Interviewer: The target is a type II toxin-antitoxin system RelE/ParE family toxin from Bacillota.

Target sequence: MKVLVDQSVFLFLKENKISISKEIKEIISSLKNFPKMYPRIANDDSIRHFFIKNIEFGYMIDEDKIIIADCKFTKSNKTLKIKRYLNKLTNR

Starting nanobody: QLQLVESGGGLVQAGGSMRLSCAASRNIINYYMGWHRQAPGKQRELVAKILYSSTDYADSVKGRFTISRDNTKNTVYLQMNSLKVEDTAVYYCAAYRRFRSQTYWGQGTQVTVSS

Co-folded model of the target and the binder:
Amino acid sequence: MKVLVDQSVFLFLKENKISISKEIKEIISSLKNFPKMYPRIANDDSIRHFFIKNIEFGYMIDEDKIIIADCKFTKSNKTLKIKRYLNKLTNR
Amino acid sequence: QLQLVESGGGLVQAGGSMRLSCAASRNIINYYMGWHRQAPGKQRELVAKILYSSTDYADSVKGRFTISRDNTKNTVYLQMNSLKVEDTAVYYCAAYRRFRSQTYWGQGTQVTVSS
Repeated sequence: MKVLVDQSVFLFLKENKISISKEIKEIISSLKNFPKMYPRIANDDSIRHFFIKNIEFGYMIDEDKIIIADCKFTKSNKTLKIKRYLNKLTNR
Repeated sequence: QLQLVESGGGLVQAGGSMRLSCAASRNIINYYMGWHRQAPGKQRELVAKILYSSTDYADSVKGRFTISRDNTKNTVYLQMNSLKVEDTAVYYCAAYRRFRSQTYWGQGTQVTVSS
């Protein structure tokens, strides 16, 4: 499947001077093989999400394409729970 | 920021058809676009929404209404077929992004279905 990244995501990363090229490339490669690997935001939502550092990314499956449509910074208190999850997945 | 202008409303007989348009002031490709309606004395309700090719409809309009969009014109449409008197309402175009709290609204267009 093709993976498309909306211009607003590139703009967000540029405006906030965020460098995550390696991390997003790895997730894009995984999504090409496993489009549904990350959960929906809610049961009735067409948007799925994943996290890199303190940034939440939203994506959807649209016919034969995967579209990474938007992203935002995570909230401060939820960042502590995400940090514990990331410690399980990384060397922390 | 994002301005939305509805058009195409008016008076129509029951069983008739009508197409509403919503023109956006900028690119809407990554927005949820939706049609809501508000009948006199009732709360505003979602009628239809679209994000890319994904569509969803209120049960009361399924099979009769079709939402679509033309990204080259930054325009969203609501094709309304088999209209009923209970479809009489002001129809509002709305736009939002899942990760943003701001919802943008048009000023509405009146649809009146007469028997």

Designer: None of these binders has been made or tested; all structures and binding effects are computed.

Interviewer: The first trial is R98N in the binder's CDR3, numbering sequentially along the chain. R98 lies against target I41, D45 and I47 and forms a salt bridge with D45. Is R98N predicted to weaken the interaction?

Designer: Yes, severely, and no reliable binding pose emerges. Short, neutral asparagine probably cannot replace arginine's reach and charge beside an aspartate.

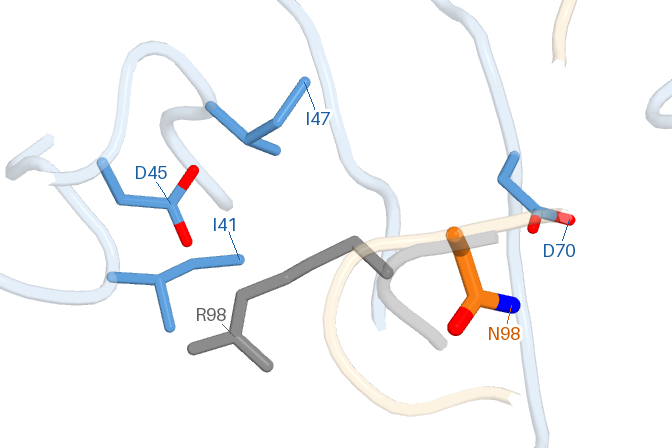
R98N overlaid on the reference pose, with the old side chain gray, the new one orange and target I41, D45, I47 and D70 blue. In every panel, a dashed line is a polar contact in that particular model; a bond that most other predictions lack is treated as absent in the text.

Interviewer: Binder F99 nestles among target I41, E56, F57, G58, D70, C71 and K72. Is F99N a predicted improvement or regression?

Designer: A large regression, with no dependable placement. A small polar amide would likely leave much of the ring's space unfilled.

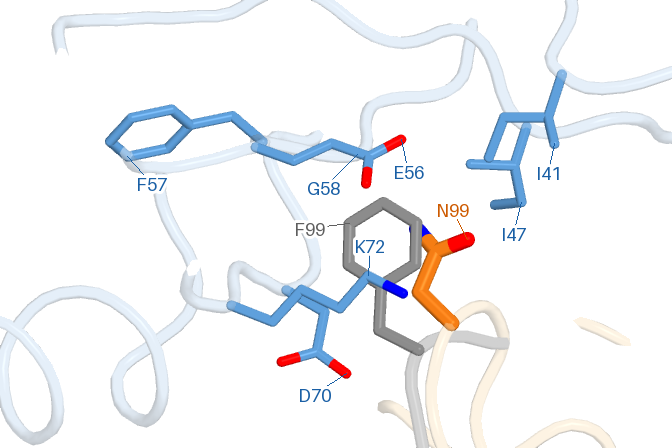
F99N overlaid on the reference pose, near target I41, E56, F57, G58 and K72.

Interviewer: Next come Y52A, R98M and F99K together. Besides those CDR3 positions, this changes CDR2's Y52, which rests on target M60 and I67. Is binding predicted to strengthen or weaken?

Designer: To weaken greatly, leaving the pose uncertain. Removing two rings and a salt bridge could each contribute. The starting design remains the reference.

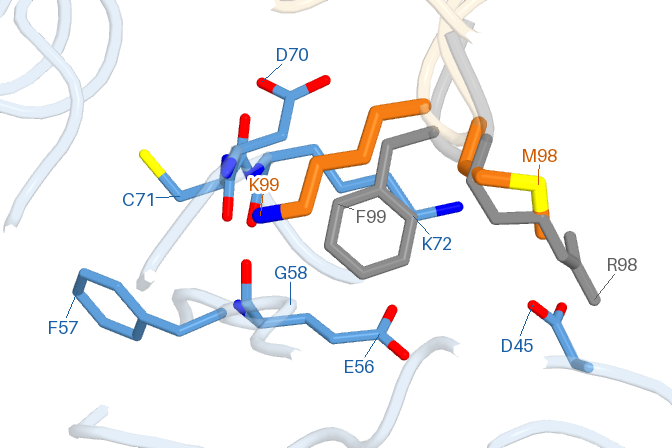
F99K and R98M overlaid on the reference pose, near target D45, E56, F57 and D70.

Interviewer: In the binder, CDR1's I29 grazes target D6, CDR2's L51 meets target I47 and M60, and CDR3's S101 has no consistent contact. True or false: I29N, L51F and S101G together would boost predicted affinity.

Designer: True, predicted affinity rises, and all three enter the reference. Their own partners are unchanged. Binder N30 gains a hydrogen bond to target A69's backbone, binder Y52 reaches A69, and binder S53 meets target E63. However, N30 leaves target D6, and binder R97 loses its hydrogen bond to target S8. Phenylalanine may cover the hydrophobic patch better, but no substitution can be credited alone.

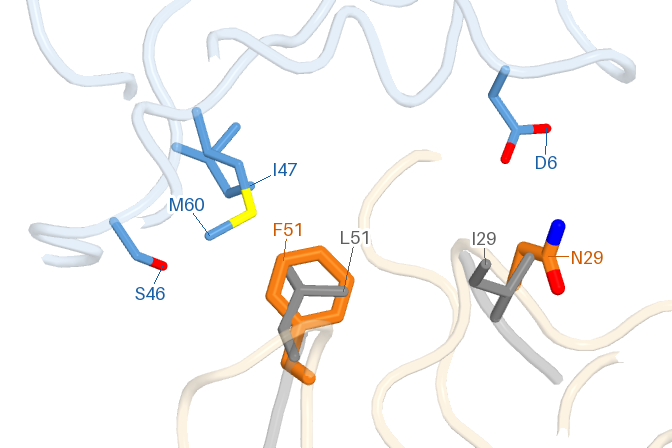
L51F and I29N with target D6, S46, I47 and M60.

Interviewer: Binder R98 now touches target I41 and forms a salt bridge with target D44. Does R98V make a weaker binder in the predictions?

Designer: Yes, much weaker. Valine touches only target I47, and binder Y32 loses its hydrogen bond to target S46. As with asparagine, losing a long, positive side chain near these aspartates seems costly.

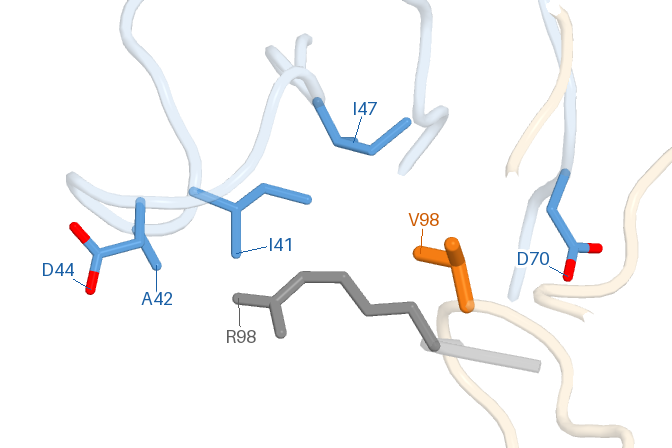
R98V with target I41, D44 and I47.

Interviewer: In CDR3, R97 forms a salt bridge with target D70. Is R97I expected to weaken the interaction?

Designer: Yes, sharply, and the binder cannot be placed reliably. Isoleucine cannot pair with a carboxylate, so that bridge probably matters.

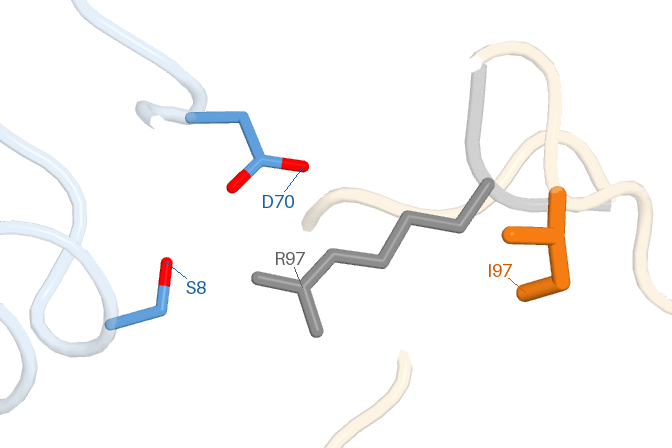
R97I overlaid on the reference pose, near target S8 and D70.

Interviewer: Binder N29 only brushes target D6. Is N29R an improvement or a regression in predicted binding?

Designer: A regression, even though arginine forms a salt bridge with D6 and binder R98 gains contact with target D45. Those contacts don't explain the decline.

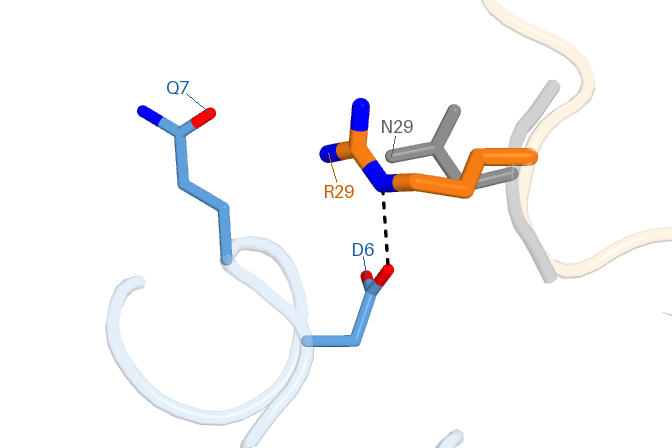
N29R with target D6 and Q7.

Interviewer: Binder Y52 lies across target M60, I67 and A69. Is Y52H predicted to strengthen or weaken binding?

Designer: To weaken it greatly, with no trustworthy pose. Histidine's smaller, more polar ring probably covers that hydrophobic surface poorly.

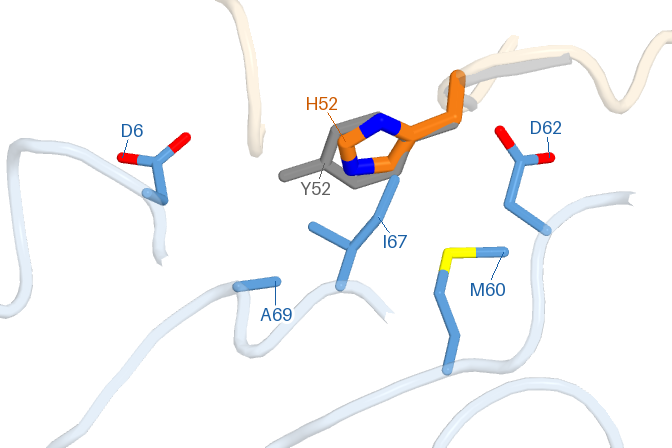
Y52H overlaid on the reference pose, near target M60, I67 and A69.

Interviewer: Binder F51 and Y52 together cover target I47, M60, I67 and A69, while binder R97 pairs with target D70. True or false: combining F51Y, Y52V and R97F would boost predicted affinity.

Designer: False; predicted affinity falls steeply, and the pose is unresolved. Changing position 52 or 97 alone is already costly, so this says little about F51Y.

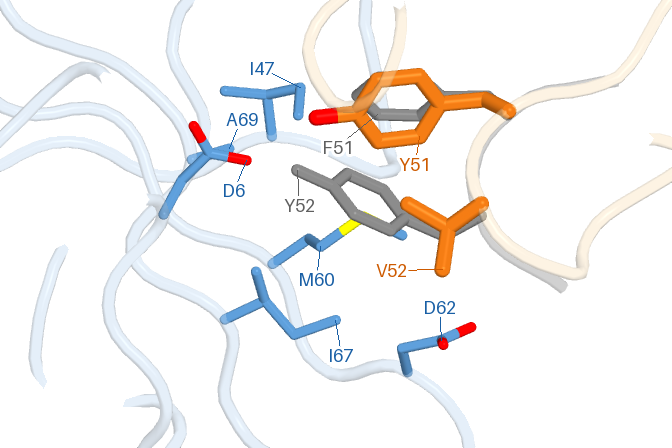
F51Y and Y52V overlaid on the reference pose, near target I47, M60, I67 and A69.

Interviewer: Back to binder N29 and its glancing contact with target D6. Is N29Y expected to make a weaker binder?

Designer: Yes, far weaker. Tyrosine also just skims D6, and binder S53 loses contact with target E63, which hardly explains so large a drop. Given the arginine result, large side chains may fit poorly here.

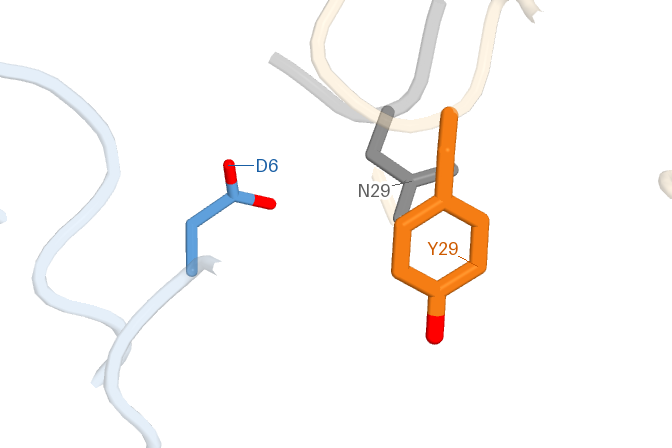
N29Y with target D6.

Interviewer: In CDR1, Y32 hydrogen-bonds to target D44 and S46. Does Y32W weaken the modelled interaction?

Designer: Yes, greatly. Tryptophan loses both bonds and scarcely reaches S46, while binder Y52 loses target M60. The bulkier ring probably cannot reproduce the bonding geometry of tyrosine's hydroxyl.

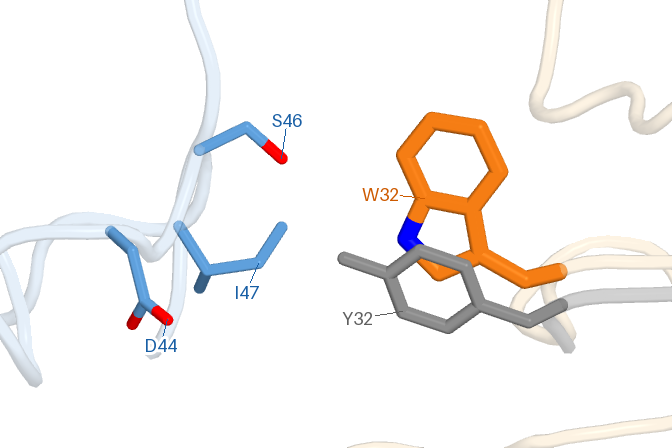
Y32W with target D44, S46 and I47.

Interviewer: Now N30G, R98Y and F99L. In CDR1, N30 hydrogen-bonds to target S8 and the A69 backbone. Binder R98 pairs with target D44, and binder F99 sits by target F57 and C71. A predicted improvement or regression?

Designer: A major regression, without a credible pose. Lost hydrogen bonds, charge and aromatic packing are all plausible causes, but they cannot be separated.

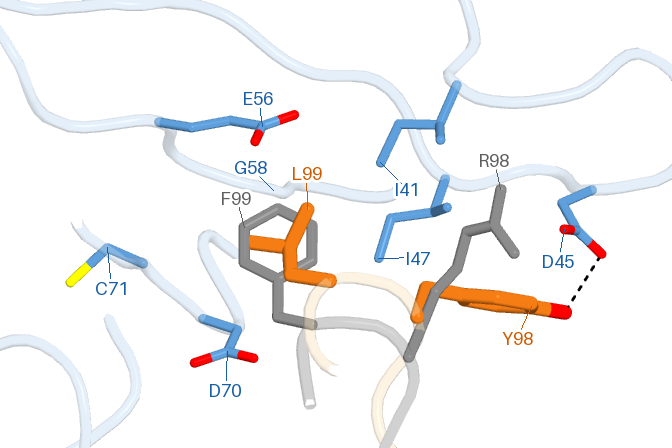
F99L and R98Y with target I41, D45, E56, G58 and C71.

Interviewer: In CDR2, S53 hydrogen-bonds to target D62 through both backbone and side chain, and touches target E63. Is S53R predicted to strengthen or weaken binding?

Designer: To weaken it substantially. Arginine forms salt bridges with both acids, and binder N30 regains its bond to target D6. But serine's hydrogen bonds disappear, binder Y32 loses its bond to target S46, and binder Y52 leaves target A69. Serine's close fit seems worth more than the added charge pairing.

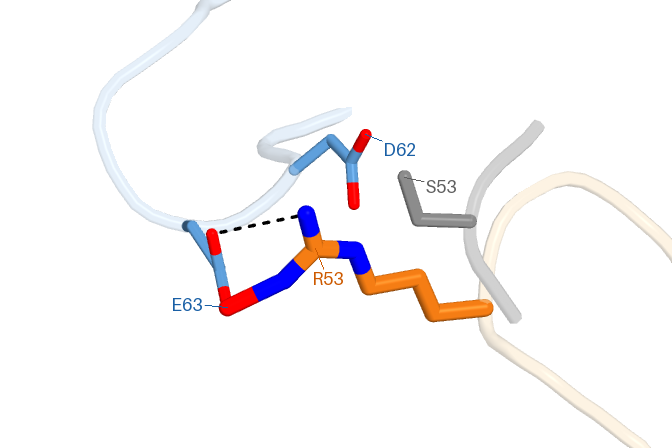
S53R with target D62 and E63.

Interviewer: Binder Y52 covers target M60, I67 and A69, while binder R97 and R98 pair with target D70 and D44. True or false: Y52I, R97D and R98Y together would raise computed affinity.

Designer: False; computed affinity plunges, and placement is unreliable. Aspartate may repel target D70, though either other substitution could also hurt.

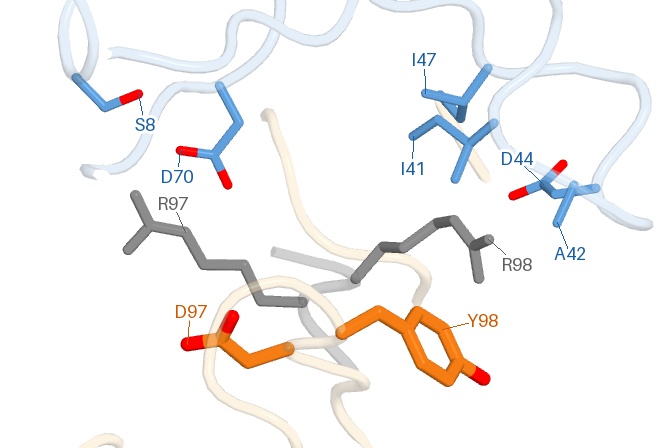
R98Y and R97D overlaid on the reference pose, near target I41, D44 and D70.

Interviewer: In CDR2, S54 makes only faint contact with target D62. Is S54R predicted to make a weaker binder?

Designer: No, a stronger one is predicted, and S54R joins the reference. Arginine lies against target M60 and hydrogen-bonds to target I61's backbone. Its length probably allows packing and bonding beyond serine's reach.

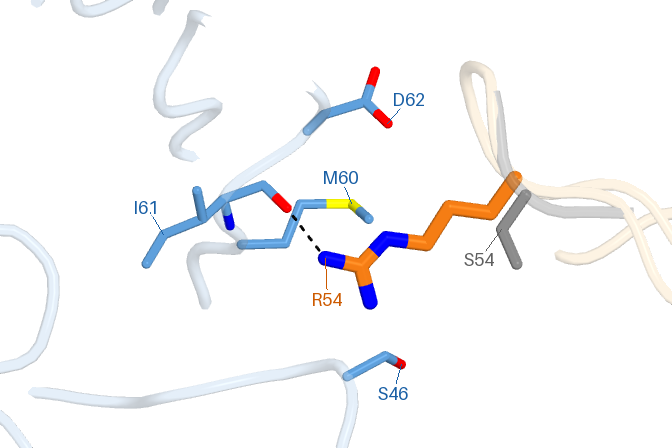
S54R with target S46, M60, I61 and D62.

Interviewer: Next are F51L, R97L and R98G. Binder F51 touches target I47 and M60, binder R97 pairs with target D70, and binder R98 now only grazes target I41 and I47. Do they weaken the predicted interaction?

Designer: Yes, drastically, with no convincing pose. Losing the D70 bridge may be enough, as R97I suggests, so the effect of restoring leucine at 51 stays unknown.

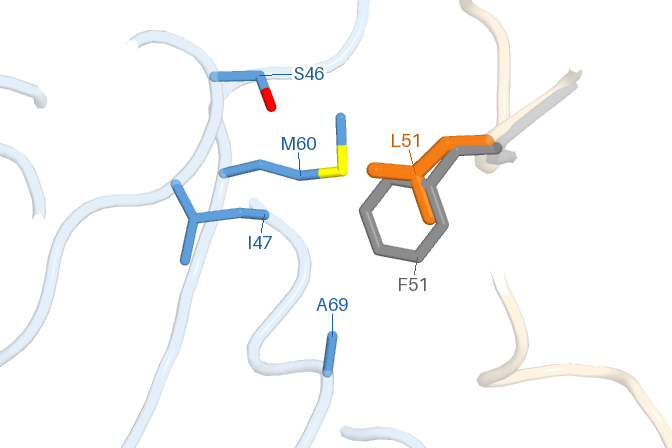
F51L overlaid on the reference pose, near target S46, I47, M60 and A69.

Interviewer: Consider R54V, R98H and F99M. Binder R54 contacts target M60 and I61, binder R98 skims target I41 and I47, and binder F99 fills its site by target F57, G58 and C71. An improvement or a regression in predicted binding?

Designer: A regression. On the target, valine keeps M60 but loses the I61 bond, while histidine hydrogen-bonds to D45 and touches I47. Methionine keeps phenylalanine's partners except G58 and adds a backbone hydrogen bond to target K72. Binder R97 also loses its bridge to target D70. The losses apparently outweigh the gains, though no single substitution can be blamed.

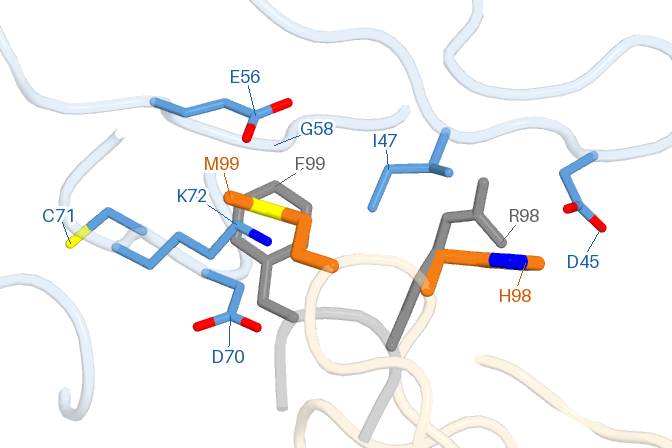
F99M and R98H with target D45, I47, G58, D70 and K72.

Interviewer: Which design comes out best overall?

Designer: The one carrying I29N, L51F, S54R and S101G. Its predicted binding is far better than the starting design's, with moderate confidence in the interface.

Final sequence: QLQLVESGGGLVQAGGSMRLSCAASRNINNYYMGWHRQAPGKQRELVAKIFYSRTDYADSVKGRFTISRDNTKNTVYLQMNSLKVEDTAVYYCAAYRRFRGQTYWGQGTQVTVSS

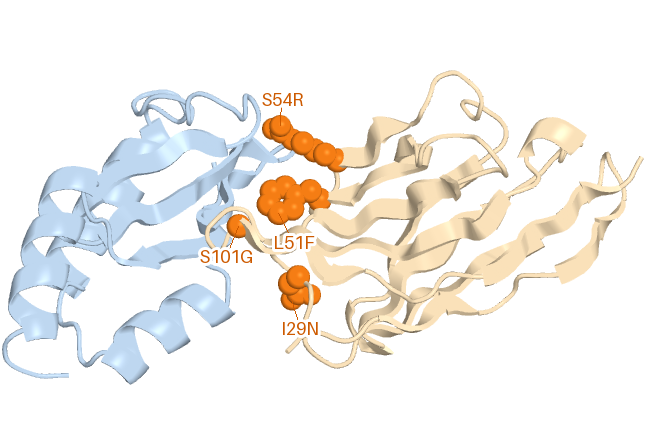
The final complex, with the target pale blue, the binder pale orange and side chains that differ from the start as orange spheres.

Interviewer: What does this target want from a binder?

Designer: In CDR3, the predictions favor phenylalanine at 99, seated against the target strands bearing E56 to G58 and D70 to K72, and arginine at 97 to pair with target D70. Binder R100 bonds to target C71's backbone, but is never varied.

In CDR2, they favor aromatic rings over target I47, M60, I67 and A69, with firmer evidence for binder Y52 than F51. Beside these, a small serine at 53 bonds to target D62, and a long arginine at 54 reaches target M60 and I61. In CDR1, N30 supplies hydrogen bonds to target S8 and A69. Binder Y32 and R98 are not prominent in the final interface, yet replacing either alone is costly in earlier references.

The predictions disfavor shrinking the rings at binder positions 52 and 99, removing the charge at 97 or 98, and putting large side chains at 29 or 53, even when they form new salt bridges.